# A helical minibinder against the ribonuclease P protein

The target was the protein component of ribonuclease P, the enzyme that trims precursor tRNAs, from Chloroflexota. The site was a patch of β-sheet and adjoining loops, flanked by arginines.

Target sequence: MQRRFRLQRASEFQRVRRRGTSHAHPLMVVVVAPNAEVSFRIGVTASRAVGTAVNRNRARRRLRAALHPLLPALRPGVDLVITARRPLLEAPWAEVCAALRVLLHRAGCLMTDNGQSGTPDRD

Starting minibinder, 73 residues: DEEIEALIDEAFKLLKKVKDKKLKRRLNRGIYRIIWSFEDAEEDPKNRKELLKEVKAAAIKLRDAIKEAVEAQ

Folding the sequences together gives this model.
């Protein structure tokens, strides 16, 4: 993922976690907050329960790979923090991809077919 | 702690059965708080044992609350 689309500072991660809306799934958690930029920004991290540094890096790589084909559909004006949970390490690839798509849709992060930004469920 | 992970997994399974969208979102945010508290406990070696007891108690309460919501609908 290109550097311009990354959340990089701990303060940016904390802002999103503190002020954002969370969407939890057995395999991962997505937290979304608005930003004042002309683009989206994404932080990918792994839960500490994932374990060793090797396993955390593997979980992050799996999550980034699942995210890559969805990048063209992400709407501008959002910061995302996506955290891999321990079950993601061993989950079938199709389940990882489906979970991510479902969560991004529920969070209102995906563009619509007519080019308009997606809207989260308002209830 | 595998017991806390099992409680979180059970909460997700029960949450699938909740039909009220507003309640489902509120309970989902509750699961997020448990996940986050669990991670915070793992990062505090001096207080880890005490914090994990609190996380487990909260996870049990949340699981039971979701179960009651499912049974009431």
């Amino acid at each position: 993922m290109q550097r311009r689309f990354r959340l990089q500072r701990a303060s940016e991660f904390q802002r999103v976690r503190r002020r954002g809306t969370s969407h939890a799934h057995p395999l991962m958690v997505v937290v979304v907050a608005p930003n004042a930029e002309v683009s989206f920004r994404i932080g990918v991290t792994a839960s500490r329960a994932v374990g060793t540094a090797v396993n955390r890096n593997r979980a992050r790589r799996r999550l980034r790979a699942a995210l890559h084909p969805l990048l063209p559909a992400l709407r501008p004006g959002v910061d995302l923090v996506i955290t891999a949970r321990r079950p993601l390490l061993e989950a079938p690839w199709a389940e990882v991809c489906a979970a991510l798509r479902v969560l991004l849709h529920r969070a209102g992060c995906l563009m619509t077919d007519n080019g308009q930004s997606g809207t989260p469920d308002r209830d | 702690d595998e017991e806390i992970e099992a409680l979180i997994d059970e909460a997700f399974k029960l949450l699938k059965k909740v039909k009220d969208k507003k309640l489902k979102r509120r309970l989902n945010r509750g699961i997020y708080r448990i996940i986050w508290s669990f991670e915070d406990a793992e990062e505090d070696p001096k207080n880890r044992k005490e914090l994990l007891k609190e996380v487990k108690a909260a996870a049990i309460k949340l699981r039971d609350a979701i179960k009651e919501a499912v049974e009431a609908q």

Every structure and outcome here was computed, and none was tested experimentally.

Initially, the binder's first helix placed Glu5 against target Arg85, and Phe12 over Ala24, His25 and Pro26. Its second helix ran across the sheet, from Asn28 at target Ala24 to Glu43 at target Arg48. This design served as the first lead.

## Trial 1: F12E

When F12E was modeled, the complex was destabilized. Phe12 had covered target Ala24, His25 and Pro26, and with glutamate no reliable pose emerged. A carboxylate probably suited this largely nonpolar patch poorly.

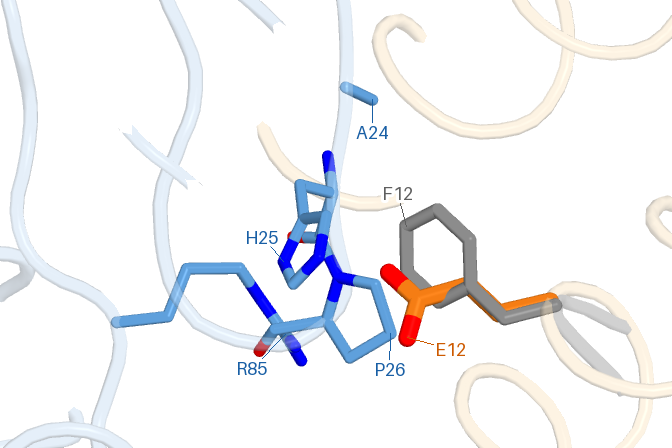
F12E overlaid on the earlier pose, with the old side chain gray, the new one orange, and target Ala24, His25, Pro26 and Arg85 blue. The close-ups each come from a single predicted structure, whose polar contacts are dashed; some don't hold up in repeat predictions, and the text doesn't count them.

## Trial 2: R25Y/G30E

With R25Y/G30E applied, binding was presumably reduced. On the second helix, Arg25 had only grazed the target's tail at Arg122 and Asp123, while Gly30 had no regular partner. Such sparse contacts did not explain why the binder's placement became uncertain.

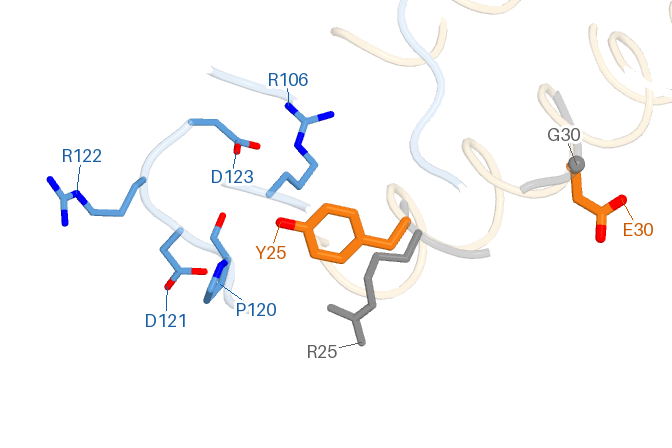
R25Y/G30E with target Arg106 and Pro120 through Asp123.

## Trial 3: I8W/Y32R

For the I8W/Y32R variant, predicted binding deteriorated. Ile8 had brushed target Arg85, and Tyr32 had rested on Ser22, Val29 and Val31. Either tryptophan's bulk or a charge beside the valines could explain the lack of a convincing pose.

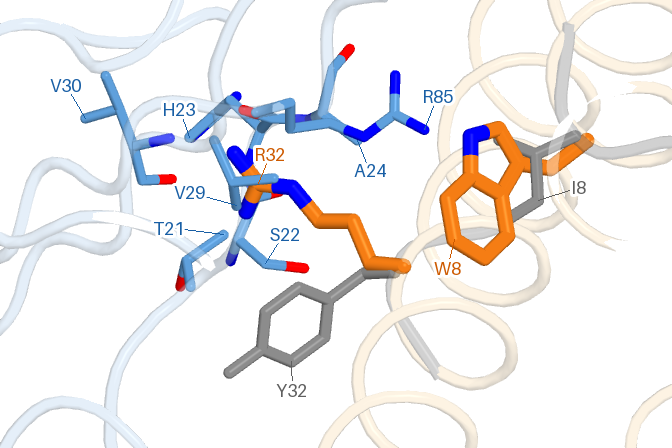
I8W/Y32R overlaid on the earlier pose, with target Thr21 through Ala24, Val29, Val30 and Arg85.

## Trial 4: K22A

The binder carrying K22A roughly matched the current lead in predicted binding and was not kept. Lys22 had no lasting contact, and alanine merely skimmed target Asp123. Binder Glu43 lost its salt bridge to Arg48 at no evident cost.

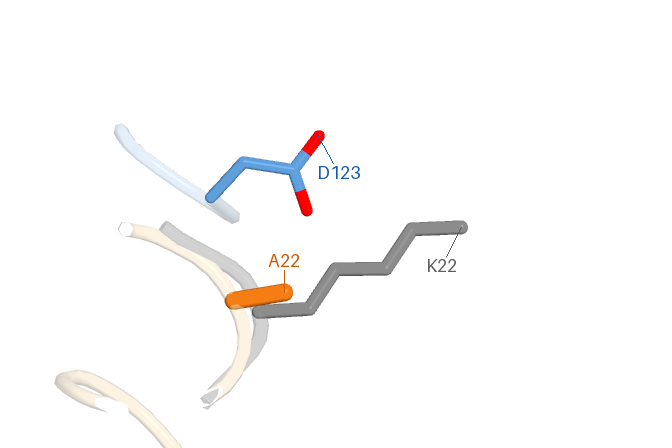
K22A with target Asp123.

## Trial 5: E39Q

E39Q was a predicted setback for binding. Glu39 had lain against target Ser47 and hydrogen-bonded to it, whereas the variant could not be placed reliably. Glutamine is similar in size but neutral, suggesting that negative charge mattered near the target's arginines.

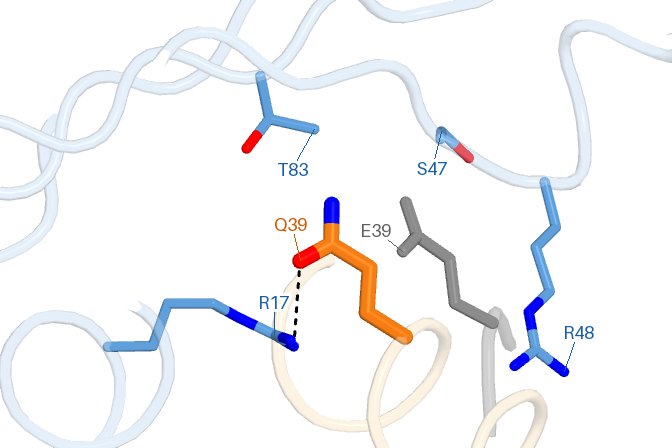
E39Q with target Arg17, Ser47, Arg48 and Thr83.

## Trial 6: F12M

Modeling F12M gave a less stable complex. With no dependable pose, methionine could not be seen to replace the ring on target Ala24, His25 and Pro26. Hydrophobicity alone was apparently insufficient, and phenylalanine's flat, rigid shape probably counted too.

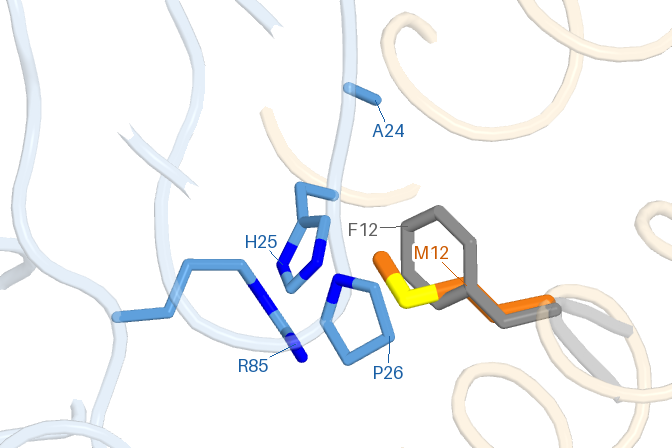
F12M overlaid on the earlier pose, with target Ala24, His25, Pro26 and Arg85.

## Trial 7: K22T

With K22T, predicted binding was about maintained. Unlike lysine, threonine packed against target Asp123 and hydrogen-bonded to it, but a contact with a probably mobile terminus may be worth little. The starting design remained the current lead.

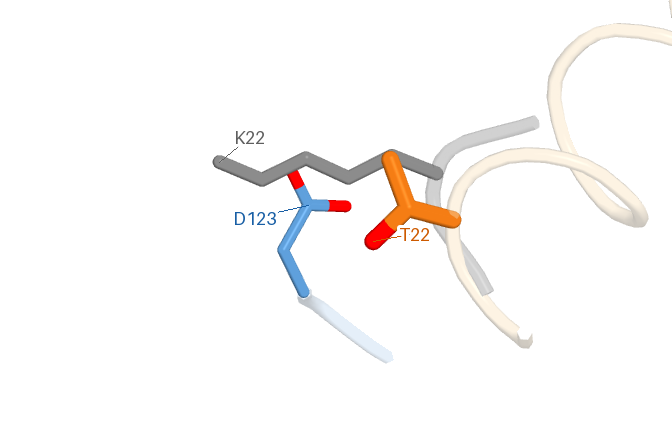
K22T with target Asp123.

## Trial 8: E42L

For the E42L variant, computed binding improved, making it the current lead. Glu42 had lacked a steady partner, whereas leucine settled against target Arg48 and Ala49, plausibly exploiting their nonpolar carbons. Binder Glu39 also gained a hydrogen bond to the Arg48 backbone.

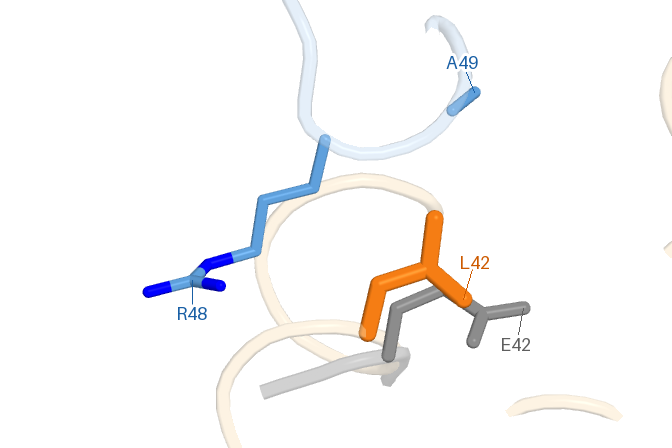
E42L with target Arg48 and Ala49.

## Trial 9: E5D/I8F

The binder carrying E5D/I8F fell far below the current lead in predicted binding. Glu5 had formed a salt bridge with target Arg85, which Ile8 touched lightly, and the variant had no trustworthy pose. Aspartate may have been too short or phenylalanine too bulky; the pairing left this unresolved.

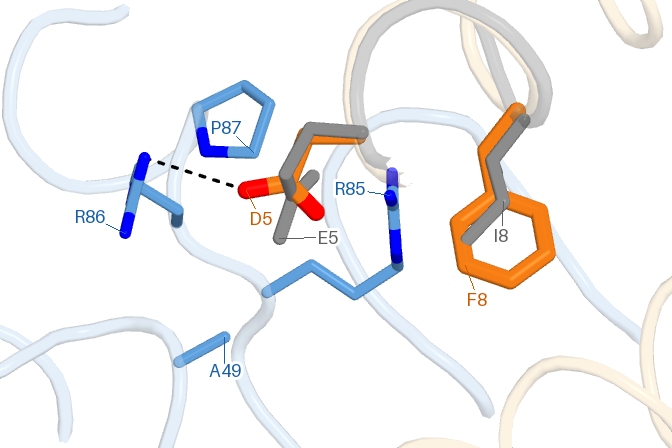
E5D/I8F with target Ala49, Arg85, Arg86 and Pro87.

## Trial 10: F38S

F38S was a predicted improvement for binding and was carried forward. Phe38 had leaned on target Ala49, serine made no persistent contact, and binder Leu42 also left Ala49. These lost contacts did not explain the gain.

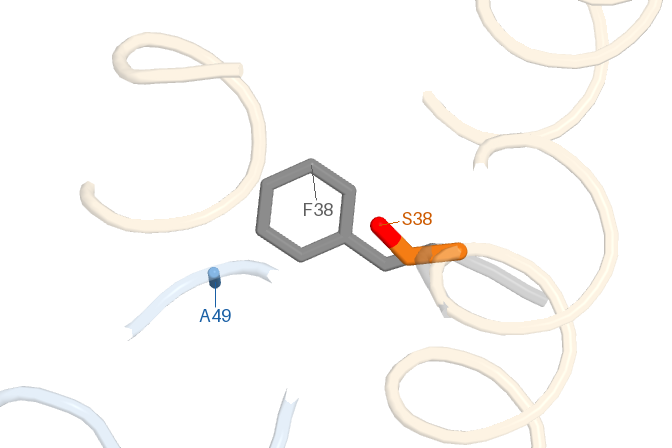
F38S with target Ala49.

## Trial 11: E5Y

When E5Y was modeled, the complex was strongly destabilized. In the current lead, Glu5 lay against target Ala49 and paired with Arg85. Tyrosine cannot form that salt bridge, a likely reason the pose became unreliable.

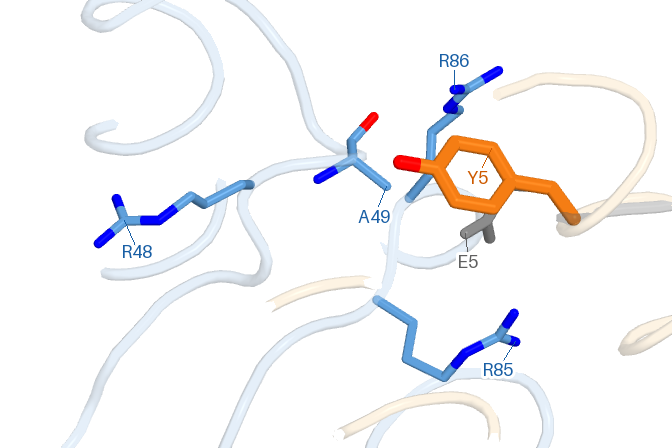
E5Y overlaid on the earlier pose, with target Arg48, Ala49, Arg85 and Arg86.

## Trial 12: D9I/F12Y

With D9I/F12Y applied, expected binding was greatly reduced. Isoleucine removed Asp9's salt bridge to target Arg85, while tyrosine added a hydroxyl to the ring that had covered Ala24, His25 and Pro26. No clear pose remained, and either replacement could have been responsible.

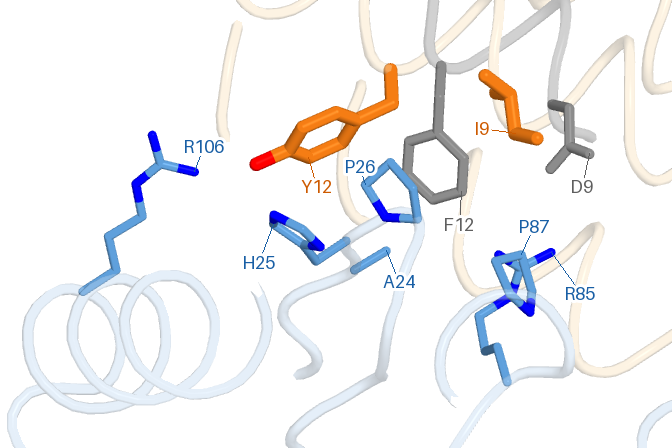
D9I/F12Y with target Ala24, His25, Pro26, Arg85, Pro87 and Arg106.

## Trial 13: E43G

For the E43G variant, predicted binding improved greatly, and it became the current lead. Glu43 had packed and paired with target Arg48, which glycine scarcely reached, but binder Leu42 regained Ala49. Glycine may have let the helix end settle differently, although the contacts hardly explained so large a gain.

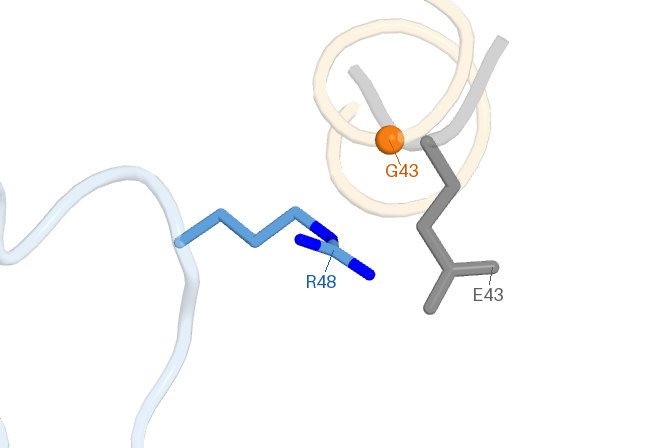
E43G with target Arg48.

## Trial 14: Y32G

The binder carrying Y32G about equaled the current lead in computed binding and was set aside. Tyrosine's packing on target Ser22, Val29 and Val31 gave way to glancing contacts with Ser22 and Ala24, and binder Leu42 lost Ala49. Perhaps in compensation, binder Trp36 reached target Val31 and Val81, and binder Asp40 paired with Arg17.

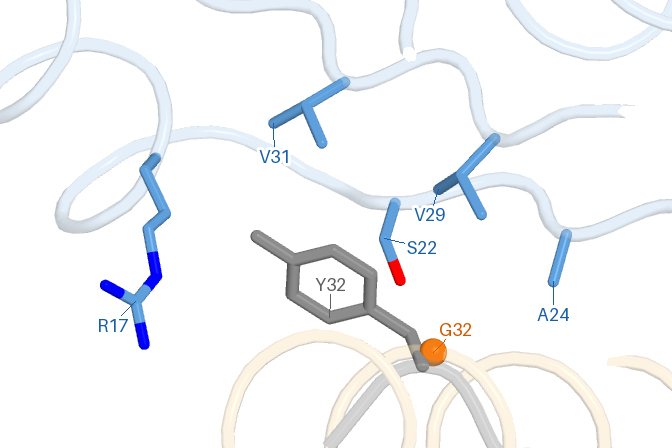
Y32G with target Arg17, Ser22, Ala24, Val29 and Val31.

## Trial 15: R25W

R25W was a large setback for predicted binding. Arg25 had lain against target Arg122 despite their like charges, and tryptophan rested on Thr21 instead. Relieving that repulsion might have been expected to help, so the contacts left this result unexplained.

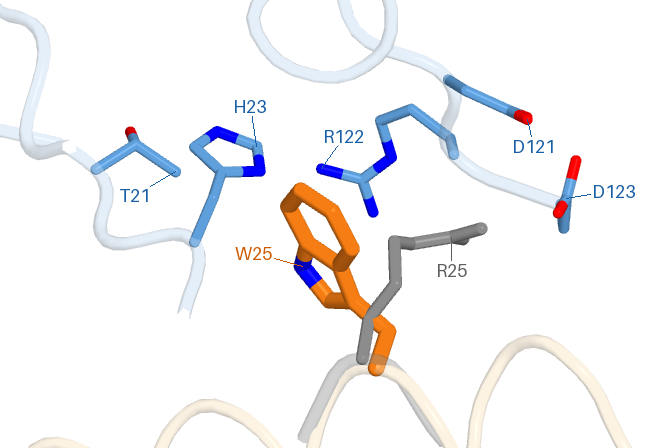
R25W with target Thr21, His23 and Asp121 through Asp123.

## Trial 16: W36I/E39D

When W36I/E39D was modeled, the complex was stabilized, and both replacements were kept. Trp36 had no consistent partner in the current lead, whereas isoleucine packed against target Arg17, which also gained a salt bridge from binder Asp40. Asp39 gave up glutamate's contacts with target Ser47, retained those with Arg48, including the salt bridge, and added a hydrogen bond to it from its own backbone. Closer engagement of both arginines probably helped, but neither replacement could be credited alone.

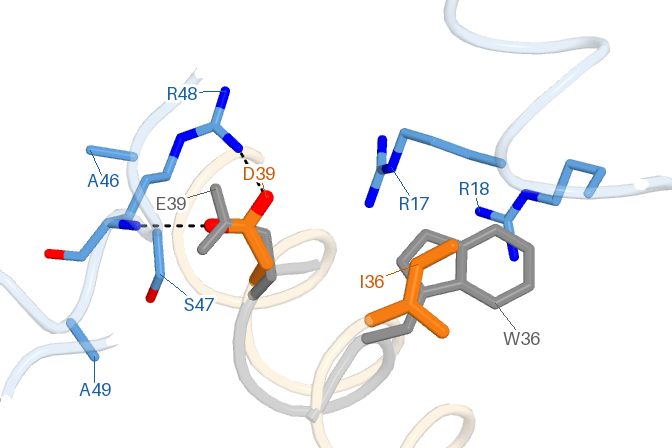
W36I/E39D with target Arg17, Arg18 and Ala46 through Ala49.

## Trial 17: Y32I

With Y32I applied, predicted binding fell sharply. Tyr32 had covered target Ser22, Val29 and Val31 and hydrogen-bonded to the Arg17 backbone. Isoleucine sat on Ser22, His23 and Ala24 instead, and binder Ile36 lost Arg17. Its branching close to the backbone may have fitted poorly against the strand.

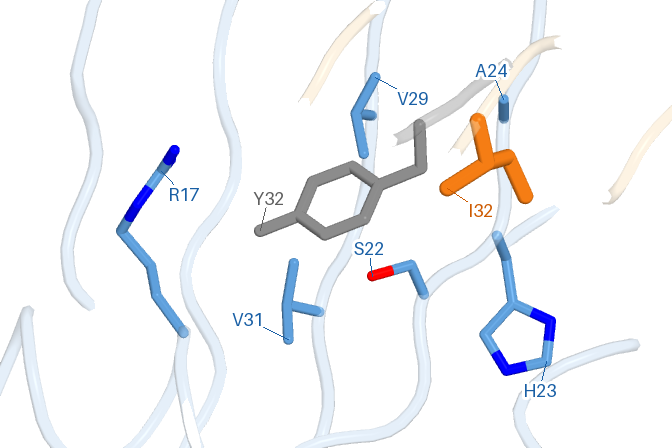
Y32I with target Arg17, Ser22, His23, Ala24, Val29 and Val31.

## Trial 18: D40E

For the D40E variant, modeled binding was essentially unchanged, so Asp40 stayed. The longer acid switched its salt bridge from target Arg17 to Arg18, apparently an even trade, while binder Glu5 picked up contact with Arg86.

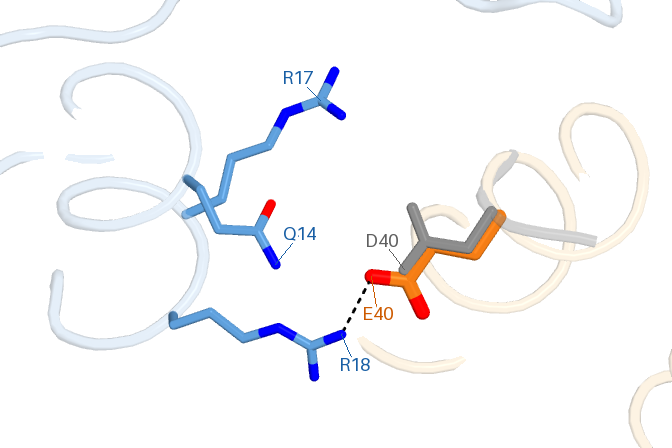
D40E with target Gln14, Arg17 and Arg18.

## Trial 19: Y32G

The binder carrying Y32G, now alongside Ile36 and Asp39, outperformed the current lead in predicted binding and was kept. Tyrosine's packing and hydrogen bond disappeared, with glycine only grazing target Ser22, Ala24 and Val29. However, binder Arg29 made a backbone hydrogen bond to Ser22, Ile31 packed against Ala24, and Arg33 bonded to the Arg17 backbone. Binder Ile36 and Asp39 lost their packing on Arg17 and Arg48, respectively.

Removing the side chain probably let the helix approach the sheet. Since the same replacement was neutral in trial 14, its benefit appeared to depend on W36I/E39D.

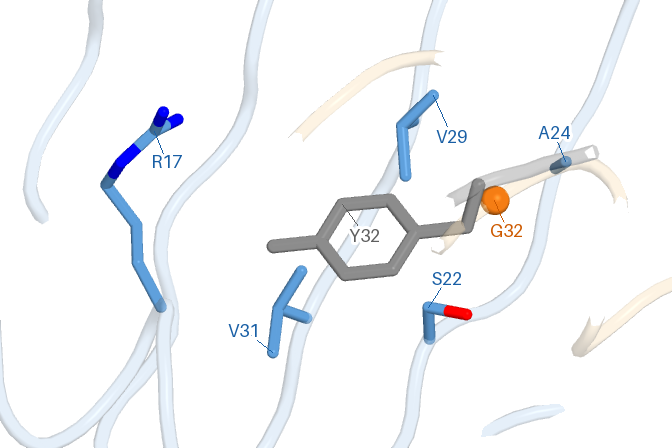
Y32G with target Arg17, Ser22, Ala24, Val29 and Val31.

## What this target wants from a binder

The best design carried Y32G/W36I/F38S/E39D/E42L/E43G. It was predicted to bind far better than the start, with a confidently modeled interface.

Final sequence: DEEIEALIDEAFKLLKKVKDKKLKRRLNRGIGRIIISSDDALGDPKNRKELLKEVKAAAIKLRDAIKEAVEAQ

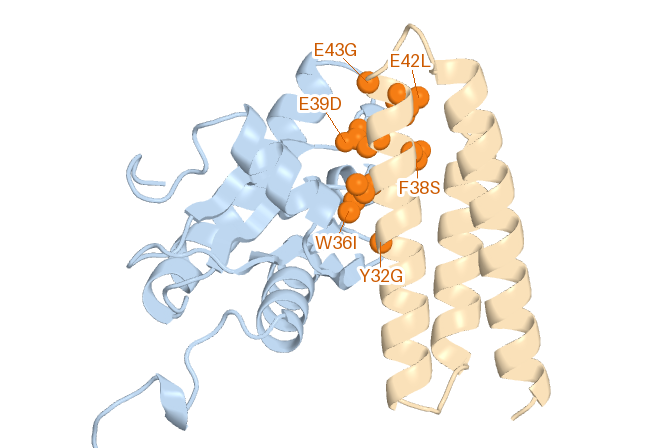
The final complex, with the target pale blue, the binder pale orange and side chains differing from the start as orange spheres.

The predictions favored a nonpolar center bordered by acids. Centrally, binder Phe12 covered target Ala24, His25 and Pro26, Ile31 met Ala24, and Ile35 lay on Val29 and Arg85. Binder Asn28, Arg29 and Arg33 supplied hydrogen bonds. Around them, Glu5 and Asp9 paired with target Arg85, Glu2 with Arg86, Asp39 with Arg17 and Arg48, and Asp40 with Arg17.

Along the second helix, the models preferred leucine at 42 against target Arg48 and Ala49, small residues at 38 and 43, and glycine at 32 once Ile36 and Asp39 were present. They disfavored replacing Phe12, removing the acid at 5 or 39, and introducing isoleucine at 32 or tryptophan at 25. An added contact with the target's terminal Asp123 brought no predicted benefit.